The target is a KH domain-containing protein from Cyanophyceae: MPDYATLTRLLIEPLVEDPASLHIDLEATCGGGRIWVRVSFDNQDKGRVFGRGGRTLTAIRQILISSALMVGQRLNVEVHNPMARPDHPSRRGDWA

The starting binder is a nanobody (VHH): EVQLVESGGGLVQAGGSLRLSCVASGILRDSKVMAWYRQPPGNERDWVATIVSSYLLYADSVKGRFTVSRDNAKNTLYLQMNSLEPEDTATYYCWDLGNEIWGQGTLVTVSS

A model of the two together, with the target as the first chain:
């Protein structure tokens, strides 16, 4: 089974200026059938992580989603603004 | 100027094999994450295989048939494709995450 936290870190860490700013959280929902990979990093790195036209993040998502499908899981990648209110990371104004 | 150039595509009969090469030209930073993607005619680009650190990752549709590898001395990423089927027909693209570049693609056509 893929280690989604390690894989996500390997894919995104090269794109951020300060590795210590990269936070990755995993949550399983829907009885374990759905994996949520929540990623936050400094806002200054948003352009590099998304890439031109969002193509870099799309490519990263495809790797993670395909890896999850191999073990029967559905996977979502959610990007958070690290300046967002910590106790509600899914607030609508802060999501990419 | 930094570029990735794919080669090795062509027409091959089902059951056949091809080896794709992706050669980096120019000066690249450490290429820790490289991948192959493919775009079948009329469809979106799909992930095929990734080399990251010590991990080799494959899409389920190619596992056991395709092998990704690289030769760092030559700045070359390879995709060995065996047991090709018509559904493998696509333009194959090389991707270097850290340098934020894609190749222009090489066409693979698998006839039945």
């Amino acid at each position: 089974m893929p280690d989604y936290a390690t894989l996500t870190r390997l894919l995104i860490e090269p794109l951020v200026e300060d590795p210590a700013s990269l936070h990755i959280d995993l949550e399983a929902t829907c009885g374990g059938g759905r994996i949520w990979v929540r990623v936050s990093f400094d806002n200054q790195d948003k352009g590099r992580v998304f890439g031109r036209g969002g193509r870099t993040l799309t490519a990263i998502r495809q790797i993670l989603i395909s890896s999850a499908l191999m073990v029967g899981q559905r996977l979502n990648v959610e990007v958070h603004n690290p300046m967002a209110r910590p106790d509600h990371p899914s607030r609508r104004g802060d999501w990419a | 100027e930094v570029q990735l150039v794919e080669s090795g595509g062509g027409l091959v009969q089902a059951g056949g094999s091809l080896r794709l090469s992706c050669v980096a030209s120019g000066i690249l930073r450490d290429s820790k994450v490289m991948a192959w993607y493919r775009q079948p005619p009329g469809n979106e680009r799909d992930w095929v295989a990734t080399i990251v650190s010590s991990y080799l990752l494959y899409a389920d549709s190619v596992k056991g048939r395709f092998t990704v590898s690289r030769d760092n001395a030559k700045n070359t990423l390879y995709l060995q494709m065996n047991s090709l089927e018509p559904e493998d027909t696509a333009t194959y693209y090389c991707w270097d995450l850290g340098n934020e570049i894609w190749g222009q693609g090489t066409l693979v056509t698998v006839s039945s």

The site is a largely helical surface of the target, with nonpolar side chains in the middle and arginines along one edge. At the start, the binder's CDR2 lies against target Leu7 and Leu10, while CDR3 reaches target Leu11, Pro14, Leu15, Arg48, Ala59 and Ile60. The framework also takes part, meeting target Ala59, Gln62, Ile63, Ser66 and Met70.

Every structure and binding effect here is computed, and none is measured. Residues are numbered sequentially along each chain, with no antibody scheme. Each design is made from the best one so far, called the parent, and every swap is in the binder.

## Design 1: positions 57 and 97

This design has glycine in place of Leu57 in CDR2 and valine in place of Leu97 in CDR3. Leu57 touches target Leu7, and Leu97 sits among target Leu11, Pro14, Leu15 and Ile60. With both swaps, binding is expected to decrease relative to the parent. No reliable pose emerges. Both remove nonpolar surface, and either could be responsible.

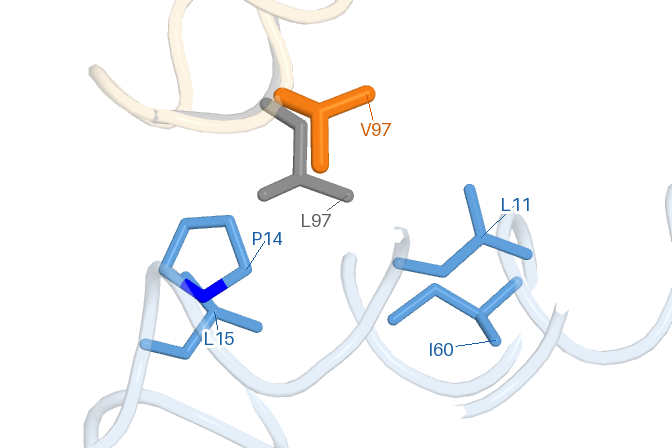
Valine in place of Leu97, overlaid on the parent's pose near target Leu11, Pro14, Leu15 and Ile60, with the old side chain gray, the new one orange and target residues blue. The close-ups each come from a single predicted structure, whose polar contacts are dashed; some don't hold up in repeat predictions, and the text doesn't count them.

## Design 2: positions 55 and 57

CDR2 gets phenylalanine in place of Tyr55, which rests on target Leu10, and tyrosine in place of Leu57, which meets target Leu7. Against the target, this design is predicted to perform worse than the parent. Its placement is uncertain. The missing hydroxyl at 55 or the bulky ring at 57 might be the cause.

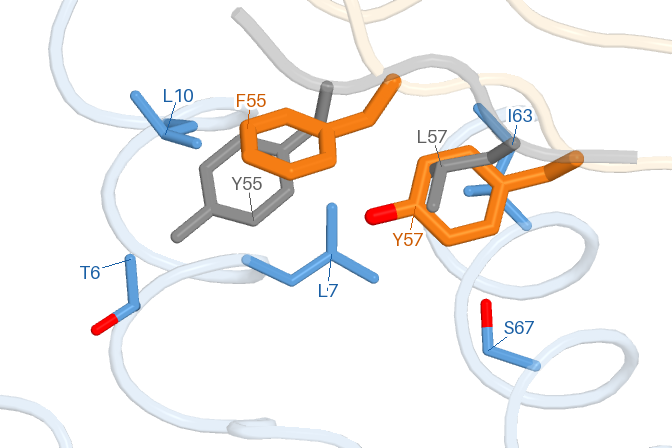
Phenylalanine in place of Tyr55 and tyrosine in place of Leu57, with target Thr6, Leu7, Leu10, Ile63 and Ser67.

## Design 3: positions 97 and 100

Here CDR3 has glutamate in place of Leu97 and arginine in place of Glu100. Leu97 occupies the nonpolar patch around target Leu11, and Glu100 forms a salt bridge with target Arg48. In terms of predicted binding, this is a step backward, with no convincing pose. Plausibly, one swap buries a charge among leucines while the other turns attraction to an arginine into repulsion.

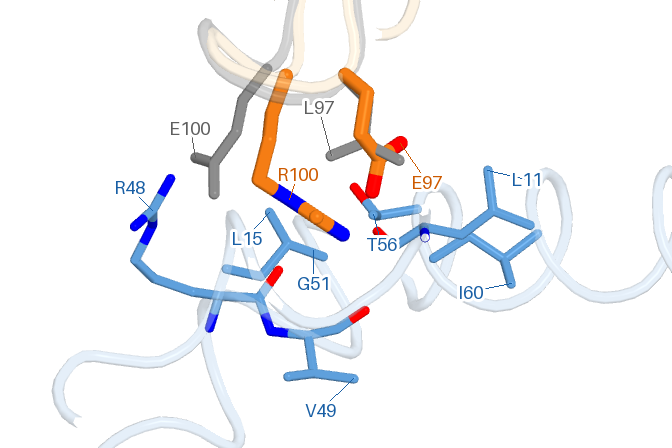
Glutamate in place of Leu97 and arginine in place of Glu100, overlaid on the parent's pose near target Leu11, Leu15, Arg48 and Ile60.

## Design 4: positions 58 and 95

The swaps are valine in place of Tyr58 in CDR2 and asparagine in place of Trp95 in CDR3. Tyr58 only grazes target Met70, while Trp95 lies against target Ala59. The computed effect on binding is detrimental, and the complex cannot be placed with confidence. Losing tryptophan's broad face seems the likelier cause, but the swaps are not separated.

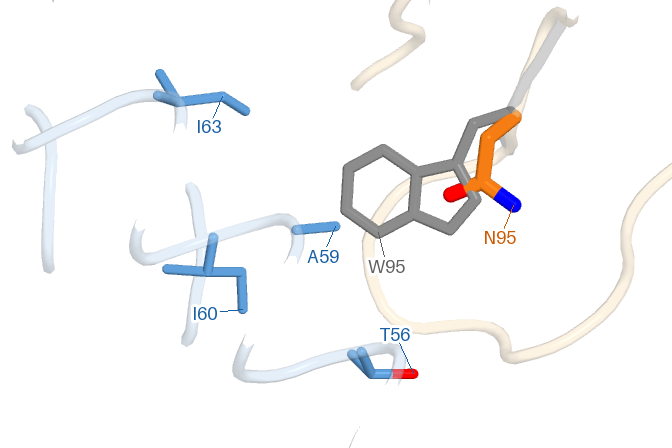
Asparagine in place of Trp95, overlaid on the parent's pose near target Thr56, Ala59, Ile60 and Ile63.

## Design 5: positions 53 and 100

Next come lysine in place of Ser53 in CDR2 and aspartate in place of Glu100. Ser53 hardly reaches target Leu10, and Glu100 pairs with target Arg48. With these swaps, binding is expected to increase, so this design becomes the parent.

Lys53 now lies against target Leu10, Asp100 forms a salt bridge with target Arg55, and the pose shifts. Binder Tyr55 gains target Leu7, Leu57 gains target Ile63, and Leu97 gains target Thr56. In exchange, framework Tyr37 loses its packing and hydrogen bond to target Ala59, and framework Arg45 loses its backbone hydrogen bond to target Gln62. The loops may simply fit better in this orientation, though neither swap can take the credit alone.

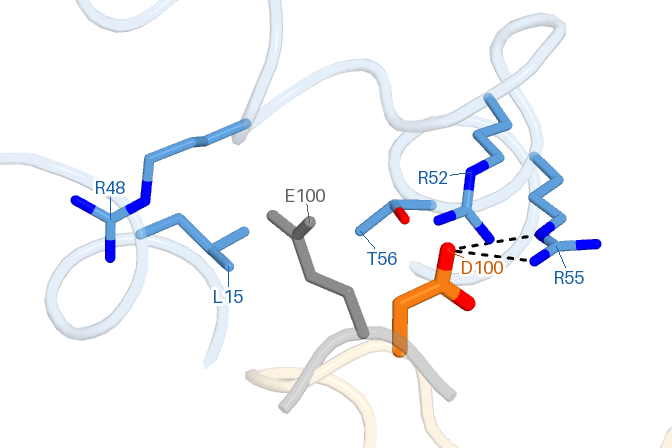
Aspartate in place of Glu100, with target Leu15, Arg48, Arg52, Arg55 and Thr56.

## Design 6: position 57

This design puts glutamate in place of Leu57, which in the parent contacts target Ile63 and Ser67. It is predicted to perform far worse than the parent, and it has no dependable pose. A carboxylate next to isoleucine would probably give up water without finding a charged partner.

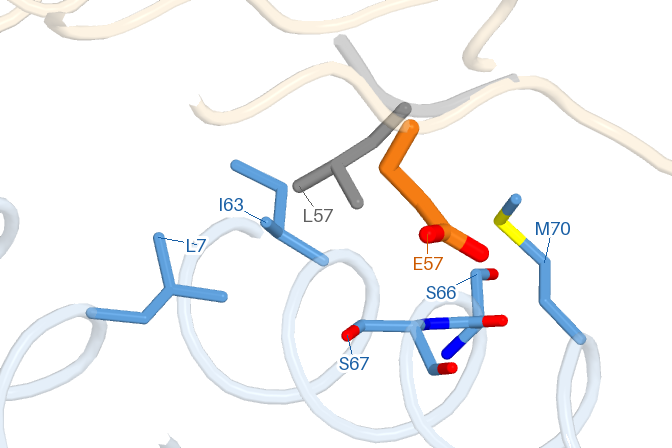
Glutamate in place of Leu57, overlaid on the parent's pose near target Leu7, Ile63, Ser66, Ser67 and Met70.

## Design 7: position 53

The swap is valine in place of Lys53, whose side chain rests on target Leu10. For predicted binding, this is a large step backward, and the pose becomes uncertain. A nonpolar neighbor does not mean any nonpolar residue will do. Lysine's long, flexible chain may cover the leucine in a way that short, branched valine cannot, or its charge may matter.

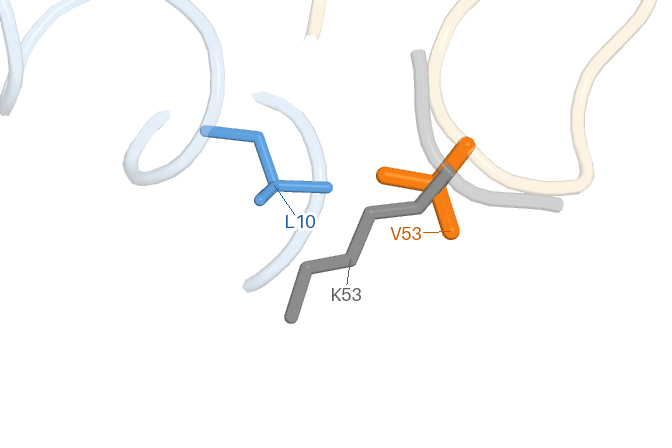
Valine in place of Lys53, with target Leu10.

## Design 8: positions 55 and 97

This one combines lysine in place of Tyr55 with phenylalanine in place of Leu97. Tyr55 covers target Leu7 and Leu10, and Leu97 meets target Leu15 and Thr56. The modelled effect on binding is strongly detrimental, with no trustworthy pose. Removing a ring from the two leucines could explain it, as could crowding at 97.

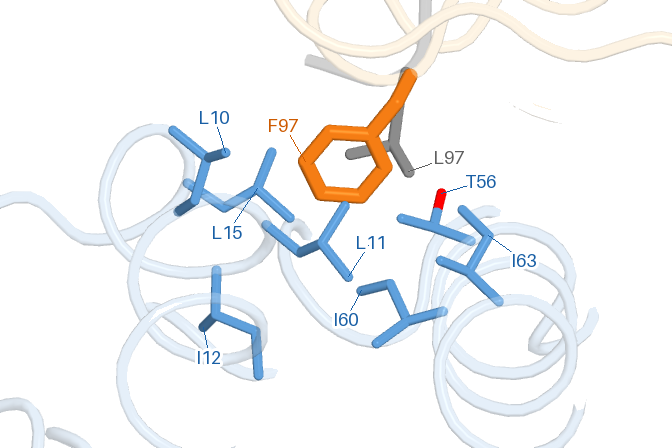
Phenylalanine in place of Leu97, with target Leu11, Leu15, Thr56, Ile60 and their neighbors.

## Design 9: positions 97 and 98

CDR3 takes methionine in place of Leu97 and valine in place of Gly98. Leu97 contacts target Leu15 and Thr56, while Gly98 just brushes target Leu15. With this pair, binding is expected to increase, and both swaps carry forward in the new parent.

Met97 reaches target Leu11, Thr56 and Ile60, and Val98 settles against target Pro14. Flexible methionine may follow the shape of the patch, while valine adds nonpolar surface where there was no side chain. Their separate shares are unknown.

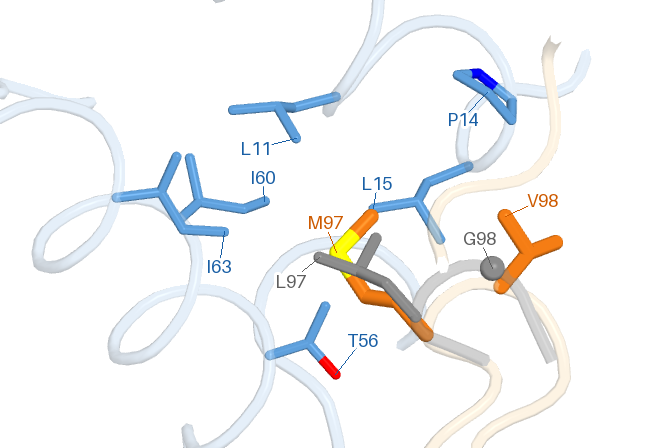
Methionine in place of Leu97 and valine in place of Gly98, with target Leu11, Pro14, Leu15, Thr56, Ile60 and Ile63.

## Design 10: position 97

Now phenylalanine goes in place of Met97, which touches target Leu11, Thr56 and Ile60. The design is predicted to perform worse than the parent. Phe97 keeps the same partners, and binder Trp95 even gains target Arg55, so the contacts do not explain the loss. A rigid ring may fit the space less comfortably.

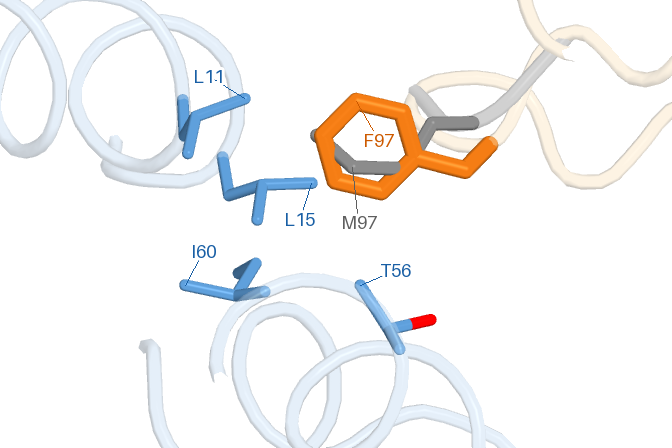
Phenylalanine in place of Met97, with target Leu11, Leu15, Thr56 and Ile60.

## Design 11: position 100

This design has tyrosine in place of Asp100, the salt-bridge partner of target Arg55. In terms of computed binding, it is a major step backward, and no reliable pose is found. Tyrosine can stack against arginine, but that apparently does not replace a negative charge here.

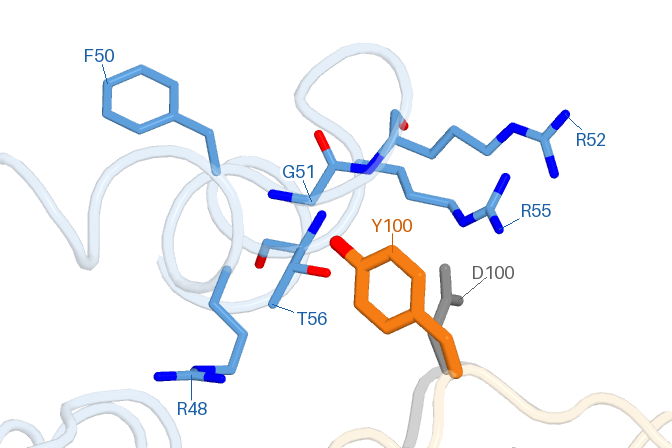
Tyrosine in place of Asp100, overlaid on the parent's pose near target Arg48, Arg52, Arg55 and Thr56.

## Design 12: positions 52 and 55

CDR2 receives glutamate in place of Val52 and histidine in place of Tyr55. Val52 touches target Leu10, and Tyr55 spans target Thr6, Leu7 and Leu10. The predicted effect on binding is severely detrimental, leaving the pose unresolved. Both swaps bring more polar groups to a leucine-rich surface, which is the likely problem.

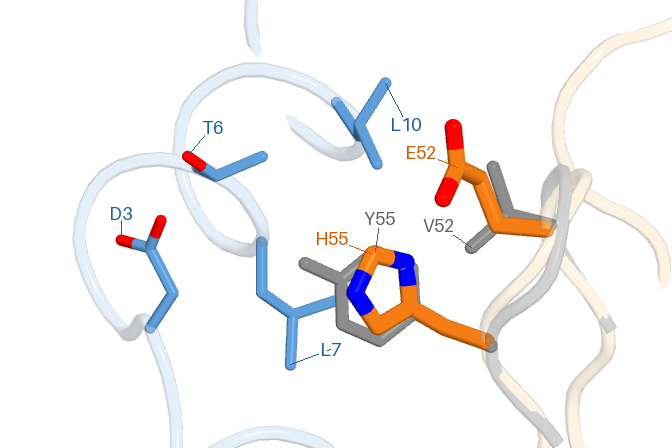
Glutamate in place of Val52 and histidine in place of Tyr55, overlaid on the parent's pose near target Asp3, Thr6, Leu7 and Leu10.

## Design 13: position 33

In CDR1, alanine goes in place of Val33, which sits against target Leu11. Binding is expected to decrease relative to the parent. Ala33 makes only a glancing contact with that leucine, suggesting that valine's extra methyl groups fill useful space.

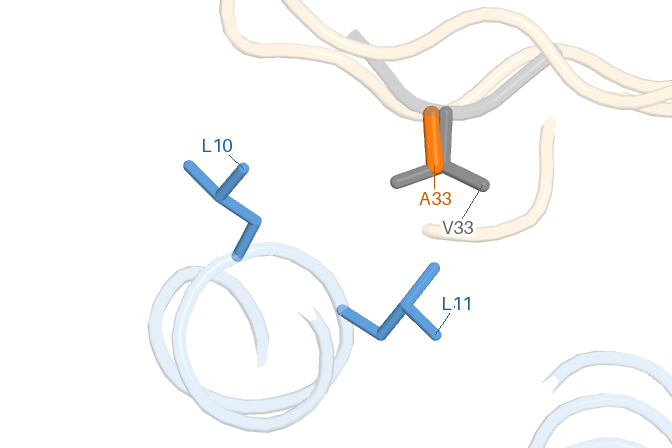
Alanine in place of Val33, with target Leu10 and Leu11.

## Design 14: position 50

The swap is methionine in place of Thr50, a CDR2 residue touching target Ile63. This design is predicted to perform worse than the parent. Met50 keeps that contact, while binder Trp95 gains target Thr56 and Met97 gains target Leu15. The added contacts leave the decline unexplained, though the spot may suit a compact side chain.

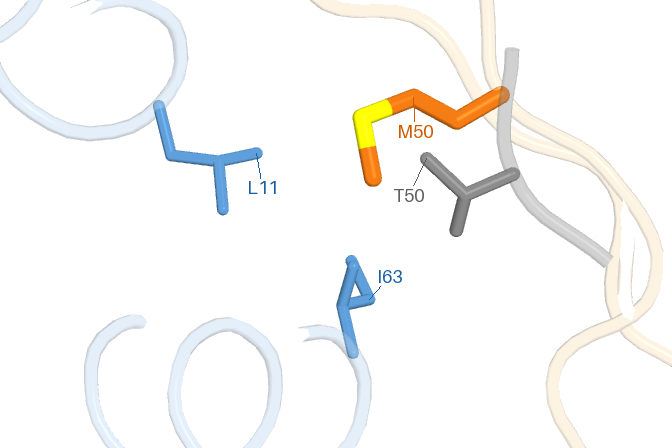
Methionine in place of Thr50, with target Leu11 and Ile63.

## Design 15: position 57

Here valine goes in place of Leu57, which in this parent contacts target Leu7 and Ile63. In terms of predicted binding, it is an improvement, and it becomes the parent.

Val57 keeps target Ile63 and trades target Leu7 for Ser66, while binder Trp95 picks up target Arg55. A smaller side chain that stays nonpolar may let the surfaces settle together. That would fit the poor predictions for glutamate and for the pairs containing bulky tyrosine or glycine, which has no side chain to offer.

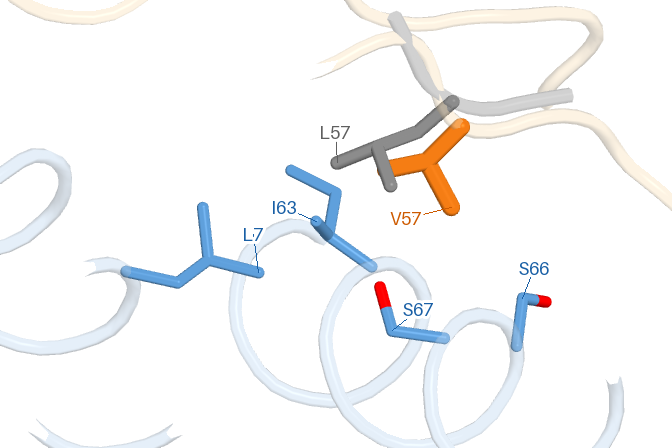
Valine in place of Leu57, with target Leu7, Ile63, Ser66 and Ser67.

## Design 16: position 58

This design has histidine in place of Tyr58, which only skims target Ser66. The computed effect on binding is about neutral, so the parent stays. His58 is just as peripheral, which probably explains the tolerance. Binder Lys32 gains target Pro14 and Val52 gains target Leu11, without evident benefit.

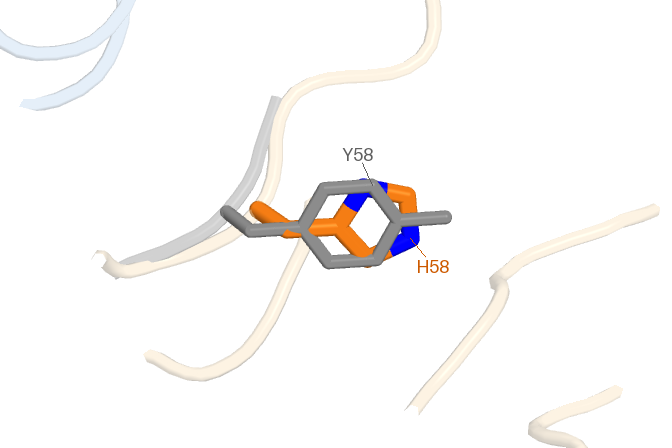
Histidine in place of Tyr58, with no target residue close enough to be drawn.

## Design 17: positions 55 and 98

The swaps are arginine in place of Tyr55 and alanine in place of Val98. Tyr55 covers target Thr6, Leu7 and Leu10, and Val98 covers target Pro14 and Leu15. With both, binding is expected to fall sharply.

Arg55 of the binder retains only target Leu7, and Ala98 merely brushes target Pro14, Leu15 and Arg48. Binder Val57 also loses target Ser66. Thinner packing in both loops is the probable cause.

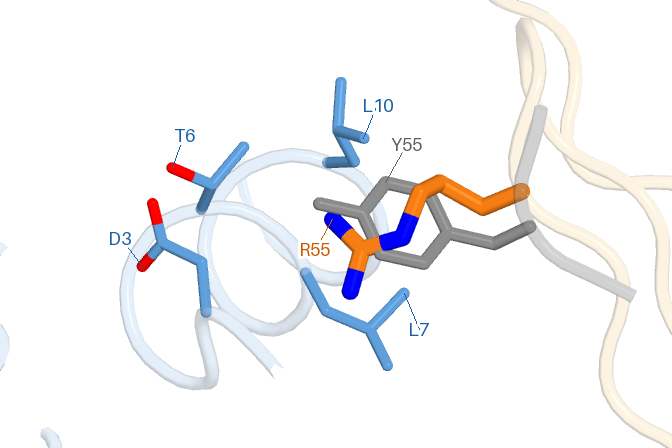
Arginine in place of Tyr55, with target Asp3, Thr6, Leu7 and Leu10.

## Design 18: position 100

This time phenylalanine goes in place of Asp100, which in the current parent forms salt bridges with target Arg52 and Arg55. The design is predicted to perform far worse, and its pose is unreliable. As with tyrosine, a neutral ring presumably leaves the arginines without the countercharge they favor.

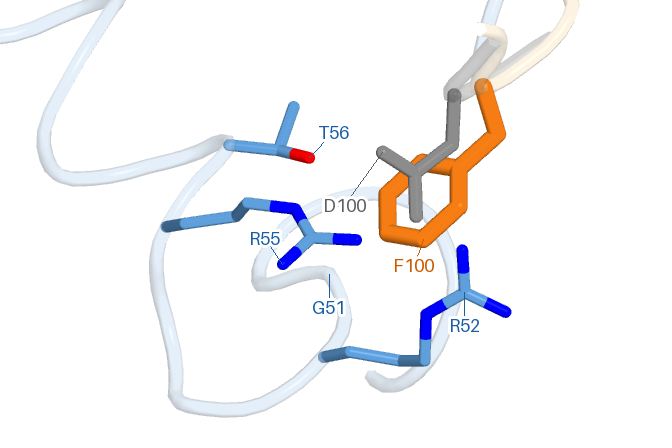
Phenylalanine in place of Asp100, overlaid on the parent's pose near target Gly51, Arg52, Arg55 and Thr56.

## Design 19: position 57

The swap is histidine in place of Val57, which contacts target Ile63 and Ser66. For modelled binding, this is a large step backward.

His57 touches target Ile63 and Ser67 and hydrogen-bonds to that serine. Binder Lys32 also gains target Pro14, and Trp95 gains target Thr56. These contacts do not account for the loss, but a larger, polar ring beside isoleucine may cost more than the hydrogen bond returns.

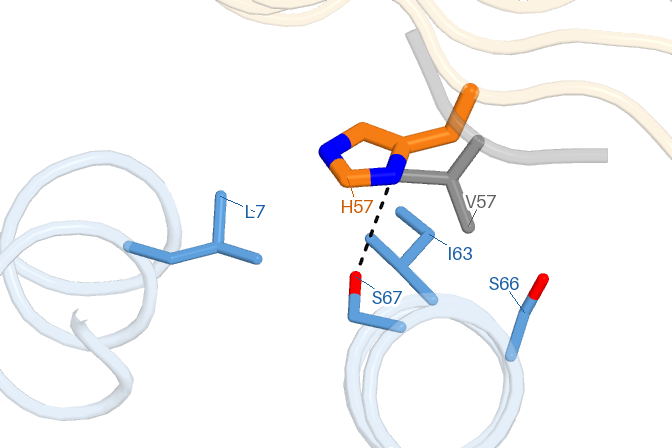
Histidine in place of Val57, with target Leu7, Ile63, Ser66 and Ser67.

## What this target wants

The best overall is design 15: EVQLVESGGGLVQAGGSLRLSCVASGILRDSKVMAWYRQPPGNERDWVATIVKSYLVYADSVKGRFTVSRDNAKNTLYLQMNSLEPEDTATYYCWDMVNDIWGQGTLVTVSS

It differs from the start by Lys53, Val57, Met97, Val98 and Asp100. It is predicted to bind far better, with a confidently modelled interface.

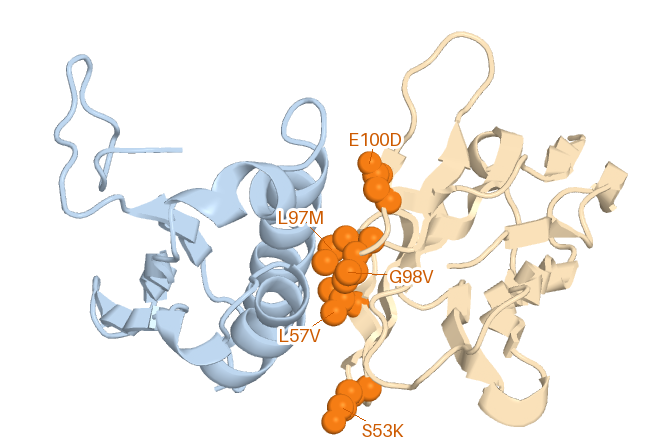
The whole final complex, with the target pale blue, the binder pale orange and the side chains that differ from the start as orange spheres.

The predictions favor close nonpolar packing across the target's helices, with an acidic residue at the edge. In CDR3, that means aspartate at 100 facing target Arg52 and Arg55, flexible methionine at 97 against target Leu11, Thr56 and Ile60, and valine at 98 over target Pro14 and Leu15. Binder Trp95 lies against target Arg55 and Ala59.

In CDR2, they favor lysine at 53 along target Leu10, compact threonine at 50 on target Ile63, and small, nonpolar valine at 57 against target Ile63 and Ser66. Tyrosine at 55 covers target Thr6, Leu7 and Leu10 and looks worth keeping, although it is only ever replaced alongside another swap. Binder Val33 fills space by target Leu11, and framework Trp47, never varied, rests on target Gln62, Ile63 and Ser66. Position 58 tolerates histidine.

The predictions argue against losing the acid at 100, putting a charged or bulky polar group at 57, shortening 33 or 53, and enlarging 50 or 97. Extra contacts alone are a poor guide, since several designs gain them while predicted binding falls.